# Nanobody substitutions against an S24 family peptidase

The target was an S24 family peptidase from Glutamicibacter sp., possibly a single domain of it.

Target sequence: LIVDRSIQPRDGHVVIAVIDGEMTVKRLSTSPTGVVLKAENPDYPDLHVAELSDFRVWGVATTCLHHLN

Starting nanobody sequence: QVQLVESGGGLVQPGGSLRLSCAASGSISSLNITGWYRQAPGKQRELVAHINSNGETDYADSVKGRFTISRDNAKNTVYLQMNSLKPEDTAVYYCNERGFRYDSSSNSWDWGPPSWGQGTQVTVSS

Predicted starting complex, target first:
């Protein structure tokens, strides 16, 4: 992943999320009432941002490595 | 940060209509959620409606079919159209907004607590 830390997070972005001090890759999704973090693996549950006590976005992923050209 | 200013409140007879505005200024996030809340004297503040930056909405059951939330992104303004007003709708109406804010201390984007407006009084009385 190539990450741009200057891009404001938007709906549909893949982001480097910091949750309880640990970095993880999530897709931002929105609902009418909040923000949801989705893992690429469907076996992992969606995380609802309103339920997290320590959540930040470190940066927004902009490019998959095999498409860097 | 974000400043919110409500307007459009007033005195209206039962069955009447009002349109509230929530104008946002300052550092407005492109991903945000705006809500309208109300608080009657002696009561807890309650949710009325939410709208996200994509235009998706949600309403409290007590106002469904009577109230409509909408947004004008060009004006950074969220509206609450209130029709068929009842005395029970009498309250101070507040808007709030949550969105990502850049936090220089952590050098990251924070999904922080909501910013609140000052409130606008709606009174429904004959």
């Amino acid at each position: 992943l190539i990450v741009d830390r200057s891009i404001q997070p938007r709906d549909g972005h893949v982001v480097i999320a910091v949750i309880d001090g640990e970095m993880t890759v999530k897709r931002l999704s929105t609902s009418p009432t909040g923000v949801v973090l989705k893992a690429e693996n469907p076996d992992y549950p969606d995380l609802h941002v309103a339920e997290l006590s320590d959540f930040r976005v470190w940066g927004v992923a902009t490019t998959c490595l095999h498409h860097l050209n | 940060q974000v400043q919110l200013v409500e307007s459009g409140g007033g005195l209206v007879q039962p069955g009447g209509s009002l349109r509230l505005s929530c104008a946002a200024s300052g550092s407005i996030s492109s991903l945000n959620i705006t809500g309208w809340y109300r608080q009657a004297p002696g009561k807890q503040r309650e949710l009325v409606a939410h709208i996200n930056s994509n235009g998706e909405t949600d309403y409290a059951d007590s106002v469904k079919g009577r109230f409509t939330i909408s947004r004008d992104n060009a004006k950074n303004t969220v509206y609450l159209q209130m029709n068929s007003l009842k005395p029970e709708d009498t309250a101070v109406y507040y808007c709030n907004e949550r969105g990502f804010r850049y936090d220089s201390s952590s050098n990251s984007w924070d999904w922080g607590p909501p910013s609140w407006g000052q409130g606008t009084q709606v009174t429904v009385s004959s």

All structures and binding effects here are computed estimates that only experiments could confirm.

## Around the target's Arg5, Gln8 and Pro32

The first variant was Ser29Asp, in the nanobody's CDR1 (both chains are numbered sequentially). The serine only grazed the target's Gln8. The predicted effect was neither stronger nor weaker binding, and the serine stayed. The aspartate also just grazed Gln8, and a shift in pose traded the packing of the binder's Leu31 for contacts elsewhere.

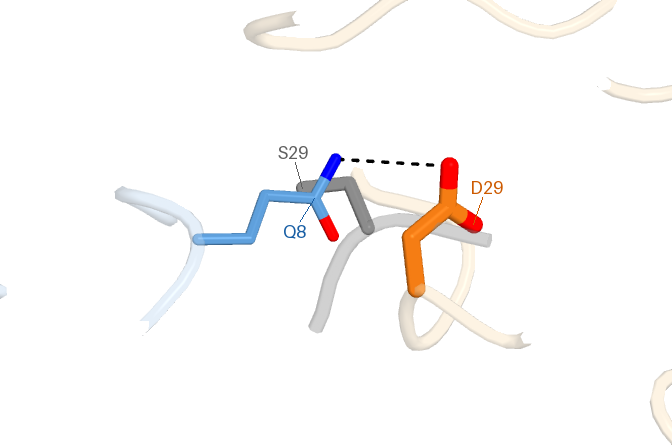
Ser29Asp beside the target's Gln8, with the old binder laid onto the new pose, the old side chain gray, the new one orange and target residues blue. In every panel, a dashed line is a polar contact in that particular model; the discussion ignores those that don't recur across predictions.

Asn107Arg changed a CDR3 residue that made a backbone hydrogen bond to the target's Arg5. The variant was predicted to outperform the starting design and was carried forward. The bond remained, but two positive charges now sat close together, so the contacts did not explain the gain.

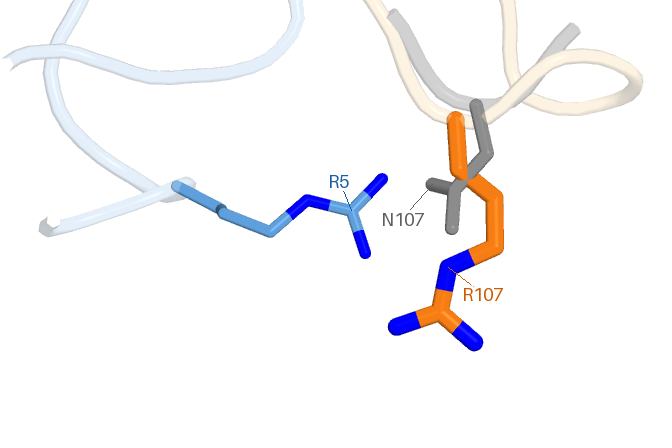
Asn107Arg beside the target's Arg5.

His50Thr replaced a CDR2 histidine resting against the target's Thr33. The variant was expected to grip about as firmly as the best design so far and was not kept. The threonine hydrogen-bonded to the backbone of the target's Pro32, apparently an even trade.

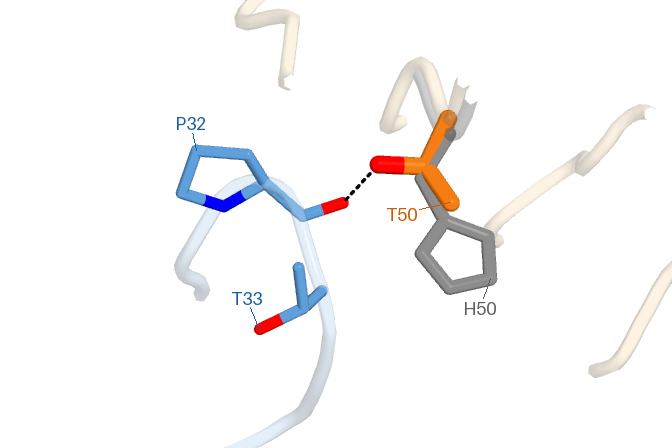
His50Thr near the target's Pro32 and Thr33.

## CDR3 and the target's Phe55–Trp58 strand

Arg107Asn/Trp109Tyr/Trp111Phe reverted position 107 and shrank two aromatic side chains. Trp109 lay against the target's Ile7, Gln8, Pro9 and Val57 and paired backbones with Val57, while Trp111 covered Val35, Val49 and Phe55. The computed effect was much weaker binding. No reliable pose emerged. The smaller rings may have underfilled this largely nonpolar surface, though no single substitution could be blamed.

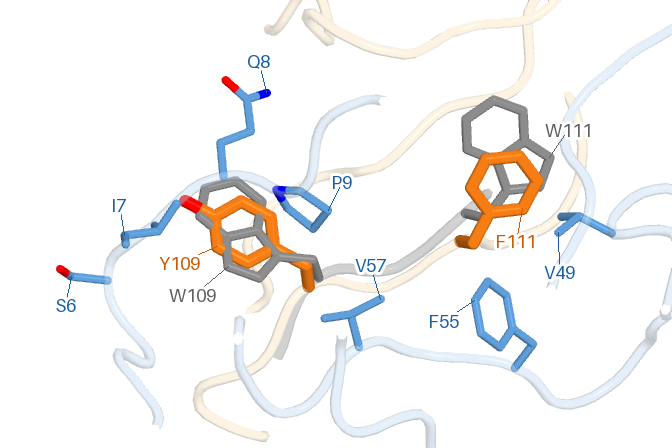
Trp109Tyr/Trp111Phe with target residues including Pro9, Phe55 and Val57.

Asp110Val altered a residue that only brushed the target's Arg56. The variant was predicted to match the best design so far and was set aside. Valine was equally distant, suggesting that the negative charge had contributed little.

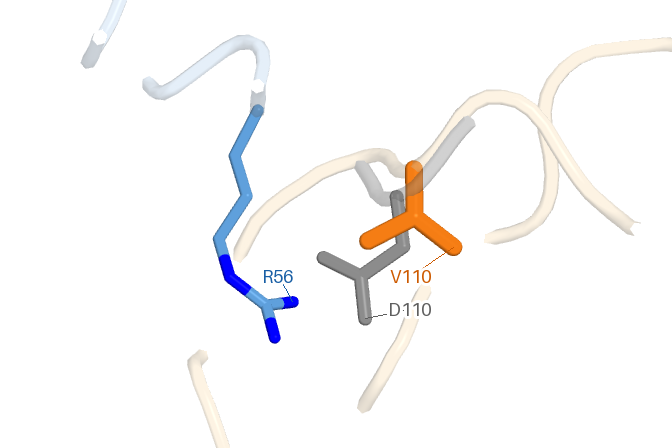
Asp110Val beside the target's Arg56.

Ser106Asp changed a serine at the fringe of the target's Arg5 and Arg56. The modelled grip was about as firm as before, and the serine stayed. The aspartate formed no salt bridge, probably lying too far from either arginine.

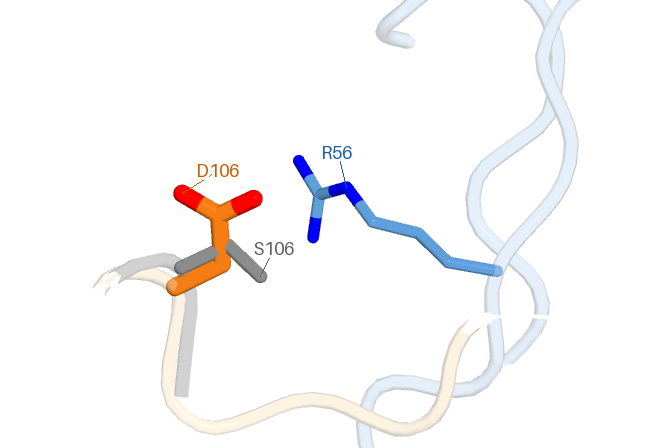
Ser106Asp near the target's Arg56.

## The surface around the target's Asp11 and Leu28

Leu31Asp/Glu56Asp/Phe100Val touched every CDR. Leu31 packed against the target's Arg10, Asp11 and Thr30, Glu56 against Pro32, and Phe100 against Pro9, Leu28, Phe55 and Val57. Binding was predicted to become far weaker. The variant had no dependable pose. A carboxylate beside the target's Asp11 and a smaller side chain in the hydrophobic patch were both plausible causes.

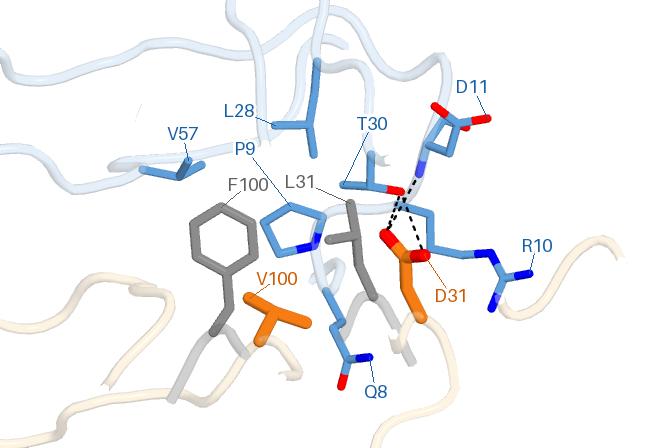
Leu31Asp/Phe100Val with target residues including Pro9, Asp11 and Leu28.

Asn54Trp replaced a CDR2 asparagine that hydrogen-bonded to the target's Asp11 and Thr30. The best design so far was predicted to remain the better binder. The tryptophan barely reached Arg10 and Asp11, and neighboring Asn52 lost its bond to the target's Ser31 backbone. This polar spot seemed to need hydrogen bonds more than bulk.

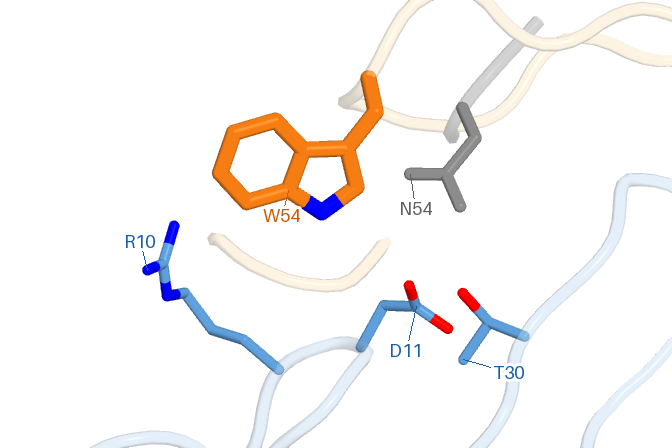
Asn54Trp near the target's Arg10, Asp11 and Thr30.

Phe100Asn changed only the ring that sat among the target's Pro9, Leu28, Phe55 and Val57. The variant was expected to grip far less firmly. It could not be placed with confidence, probably because a small polar amide is costly to bury among nonpolar side chains and fills the space poorly.

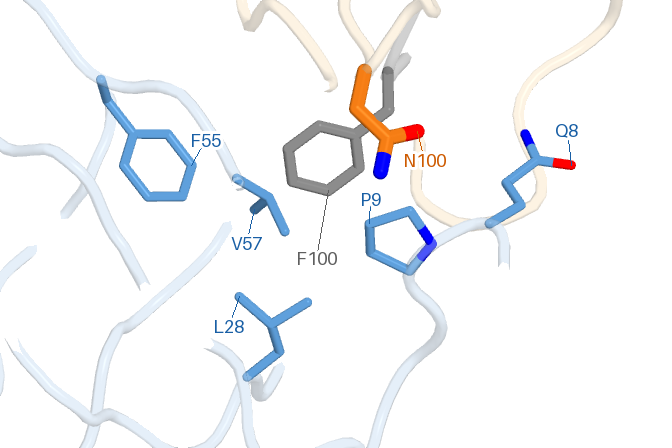
Phe100Asn among the target's Pro9, Leu28, Phe55 and Val57.

## Along the target's Arg56 and the neighboring hydrophobic patch

In Ile51Leu/Ser108Asp, the CDR2 isoleucine had skimmed the target's Pro32, and the CDR3 serine had hydrogen-bonded to Arg56. The expected effect was little change in binding, and neither substitution was kept. Leu51 made no lasting contact, while Asp108 formed a salt bridge with Arg56, as did the binder's Asp103 and Asp110. Ion pairs exposed to water often gain little over hydration, which may have applied here.

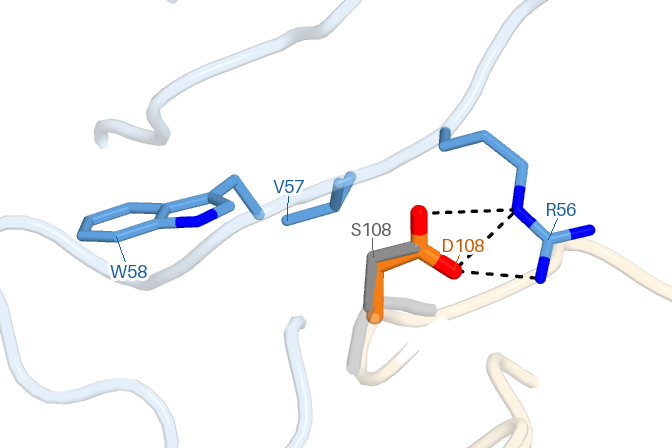
Ser108Asp beside the target's Arg56, Val57 and Trp58.

Leu31Phe/Phe100Leu/Ser108Thr altered the leucine on the target's Arg10, Asp11 and Thr30, the ring in the hydrophobic patch, and the serine bonded to Arg56. The variant was predicted to outperform the best design so far and took its place. Phe31 kept the leucine's partners and also reached the target's Leu28, Ser29 and Val35. Leu100 retained the ring's contacts, and Thr108 lay along Arg56, Val57 and Trp58. Broader packing probably helped, but the credit belonged to the set.

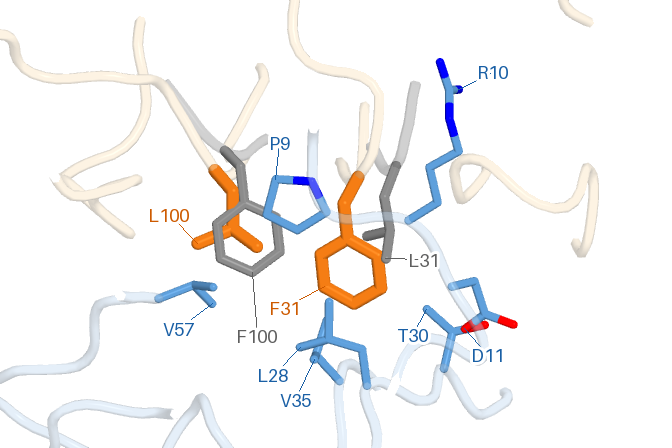
Leu31Phe/Phe100Leu with target residues including Pro9, Leu28 and Val35.

Trp109Val removed the indole that covered the target's Gln8, Pro9 and Val57, at a position whose backbone paired with Val57. The variant was expected to grip much less firmly. No credible pose was found. Valine can make the same backbone bonds, so the large side chain itself appeared necessary.

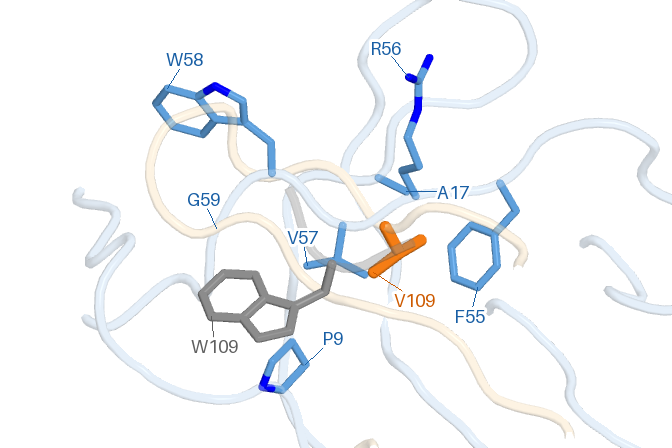
Trp109Val laid onto the earlier design's pose, near the target's Pro9, Phe55 and Val57.

Phe31Leu/Arg107Asp/Asp110Met changed the ring stretching from the target's Arg10 to Val35, the arginine beside Arg5, and an aspartate now lying against Arg56. The predicted effect was weaker binding. Asp107 formed a salt bridge with Arg5 and Met110 stayed against Arg56, but Leu31 no longer reached the target's Ser29. The binder's Leu100 also lost Leu28, and Trp111 lost its backbone bond to Phe55. These losses may have outweighed the better charge pairing.

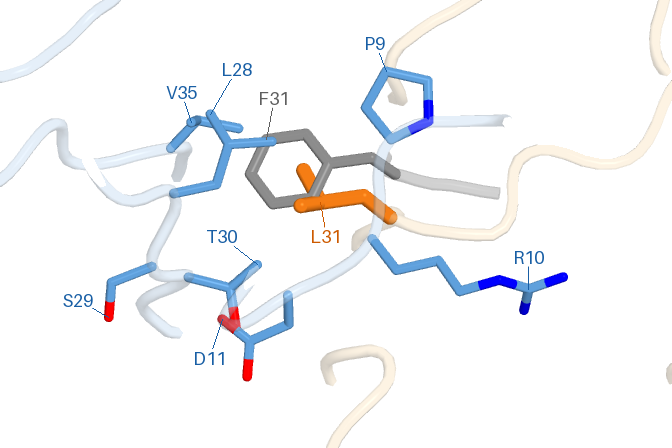
Phe31Leu with target residues including Leu28, Ser29 and Val35.

Asp110Val was then tried in the newer background, where the aspartate rested against the target's Arg56. The variant was predicted to outperform the best design so far and was adopted. Valine also packed against Arg56, while the binder's Ile33, His50 and Asp58 gained contacts with the target's Pro32 or Thr33. Since this substitution had been neutral earlier, its benefit apparently depended on the surrounding residues, perhaps including the new Thr108.

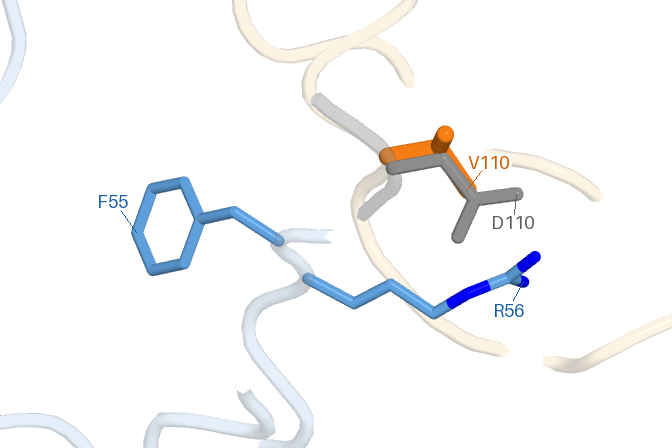
Asp110Val beside the target's Phe55 and Arg56.

## The target's Pro32–Thr33 loop and Glu51

His50Thr/Asp58Met changed two CDR2 residues that touched the target's Pro32, with the histidine also touching Thr33. The variant was expected to grip more firmly and became the best design so far. Thr50 hydrogen-bonded to the Pro32 backbone, and Met58 lay across both Pro32 and Thr33. Methionine may have supplied the packing that histidine gave up, which would fit the earlier neutral result for His50Thr alone.

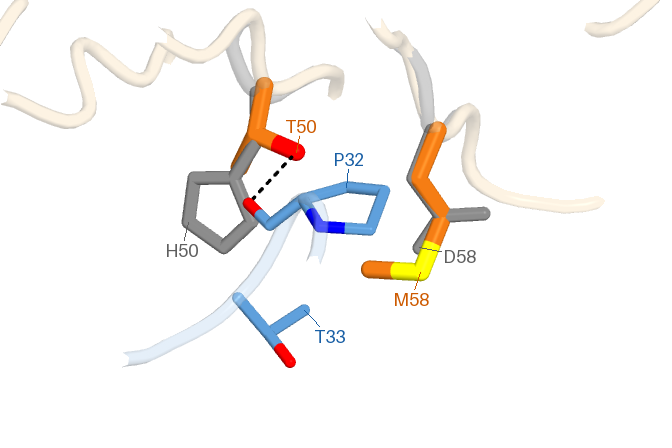
His50Thr/Asp58Met at the target's Pro32 and Thr33.

Phe31Leu/Glu56Thr/Arg98Tyr replaced the ring on the target's Asp11 and Leu28–Thr30, a glutamate skirting Thr30–Pro32, and a CDR3 arginine hydrogen-bonded to the Glu51 backbone. The modelled effect was far weaker binding. Neither Thr56 nor Tyr98 held a steady contact, and Leu31 exchanged the target's Ser29 and Thr30 for Pro9 and Arg10. The binder's Ile33 and Met58 also lost packing on the Pro32–Thr33 loop. Any of these changes could have contributed.

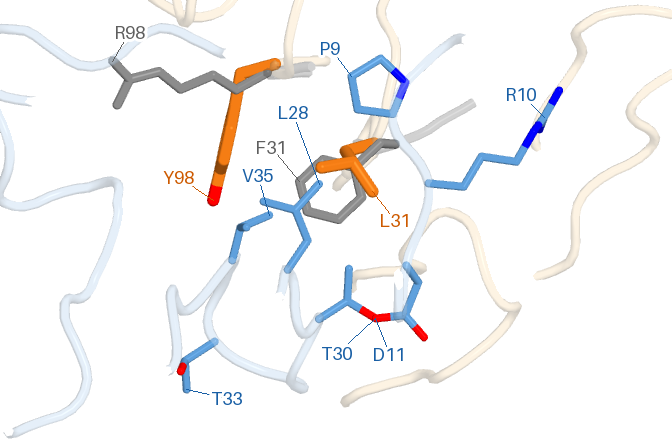
Phe31Leu/Arg98Tyr with target residues including Asp11, Leu28 and Thr30.

## The interface as a whole

The best design overall carried Leu31Phe/His50Thr/Asp58Met/Phe100Leu/Asn107Arg/Ser108Thr/Asp110Val. It had a confidently modelled interface and was predicted to bind far better than the starting nanobody.

Final sequence: QVQLVESGGGLVQPGGSLRLSCAASGSISSFNITGWYRQAPGKQRELVATINSNGETMYADSVKGRFTISRDNAKNTVYLQMNSLKPEDTAVYYCNERGLRYDSSSRTWVWGPPSWGQGTQVTVSS

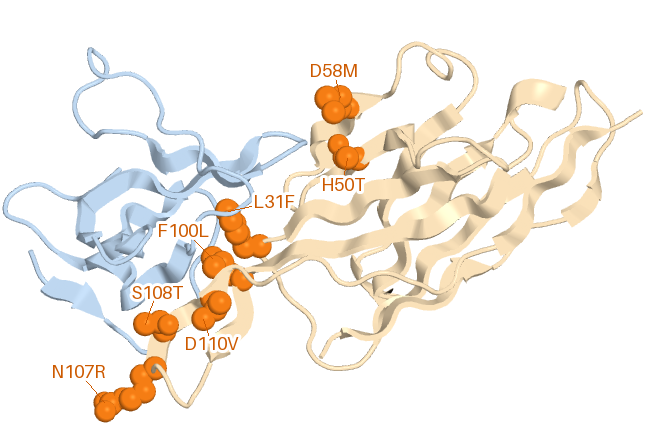
The final complex, with the target pale blue, the binder pale orange and side chains that differ from the start as orange spheres.

The predictions favored hydrophobic coverage of the target's Pro9, Phe55 and Val57, with Trp109 and either leucine or phenylalanine at binder position 100. Trp111 packed alongside them, though it was never tested alone. Phenylalanine at 31 accompanied the best results, and the small polar Asn54 suited the target's Asp11. Thr50 with Met58 fitted the Pro32–Thr33 loop. Along the target's arginines, the predictions favored Arg107 and, in the later background, Val110 beside Thr108.

They argued against a small polar residue at 100, a small side chain at 109 and a bulky ring at 54. No variant that added an aspartate near the target's Arg5 or Arg56 improved predicted binding, even when a salt bridge formed.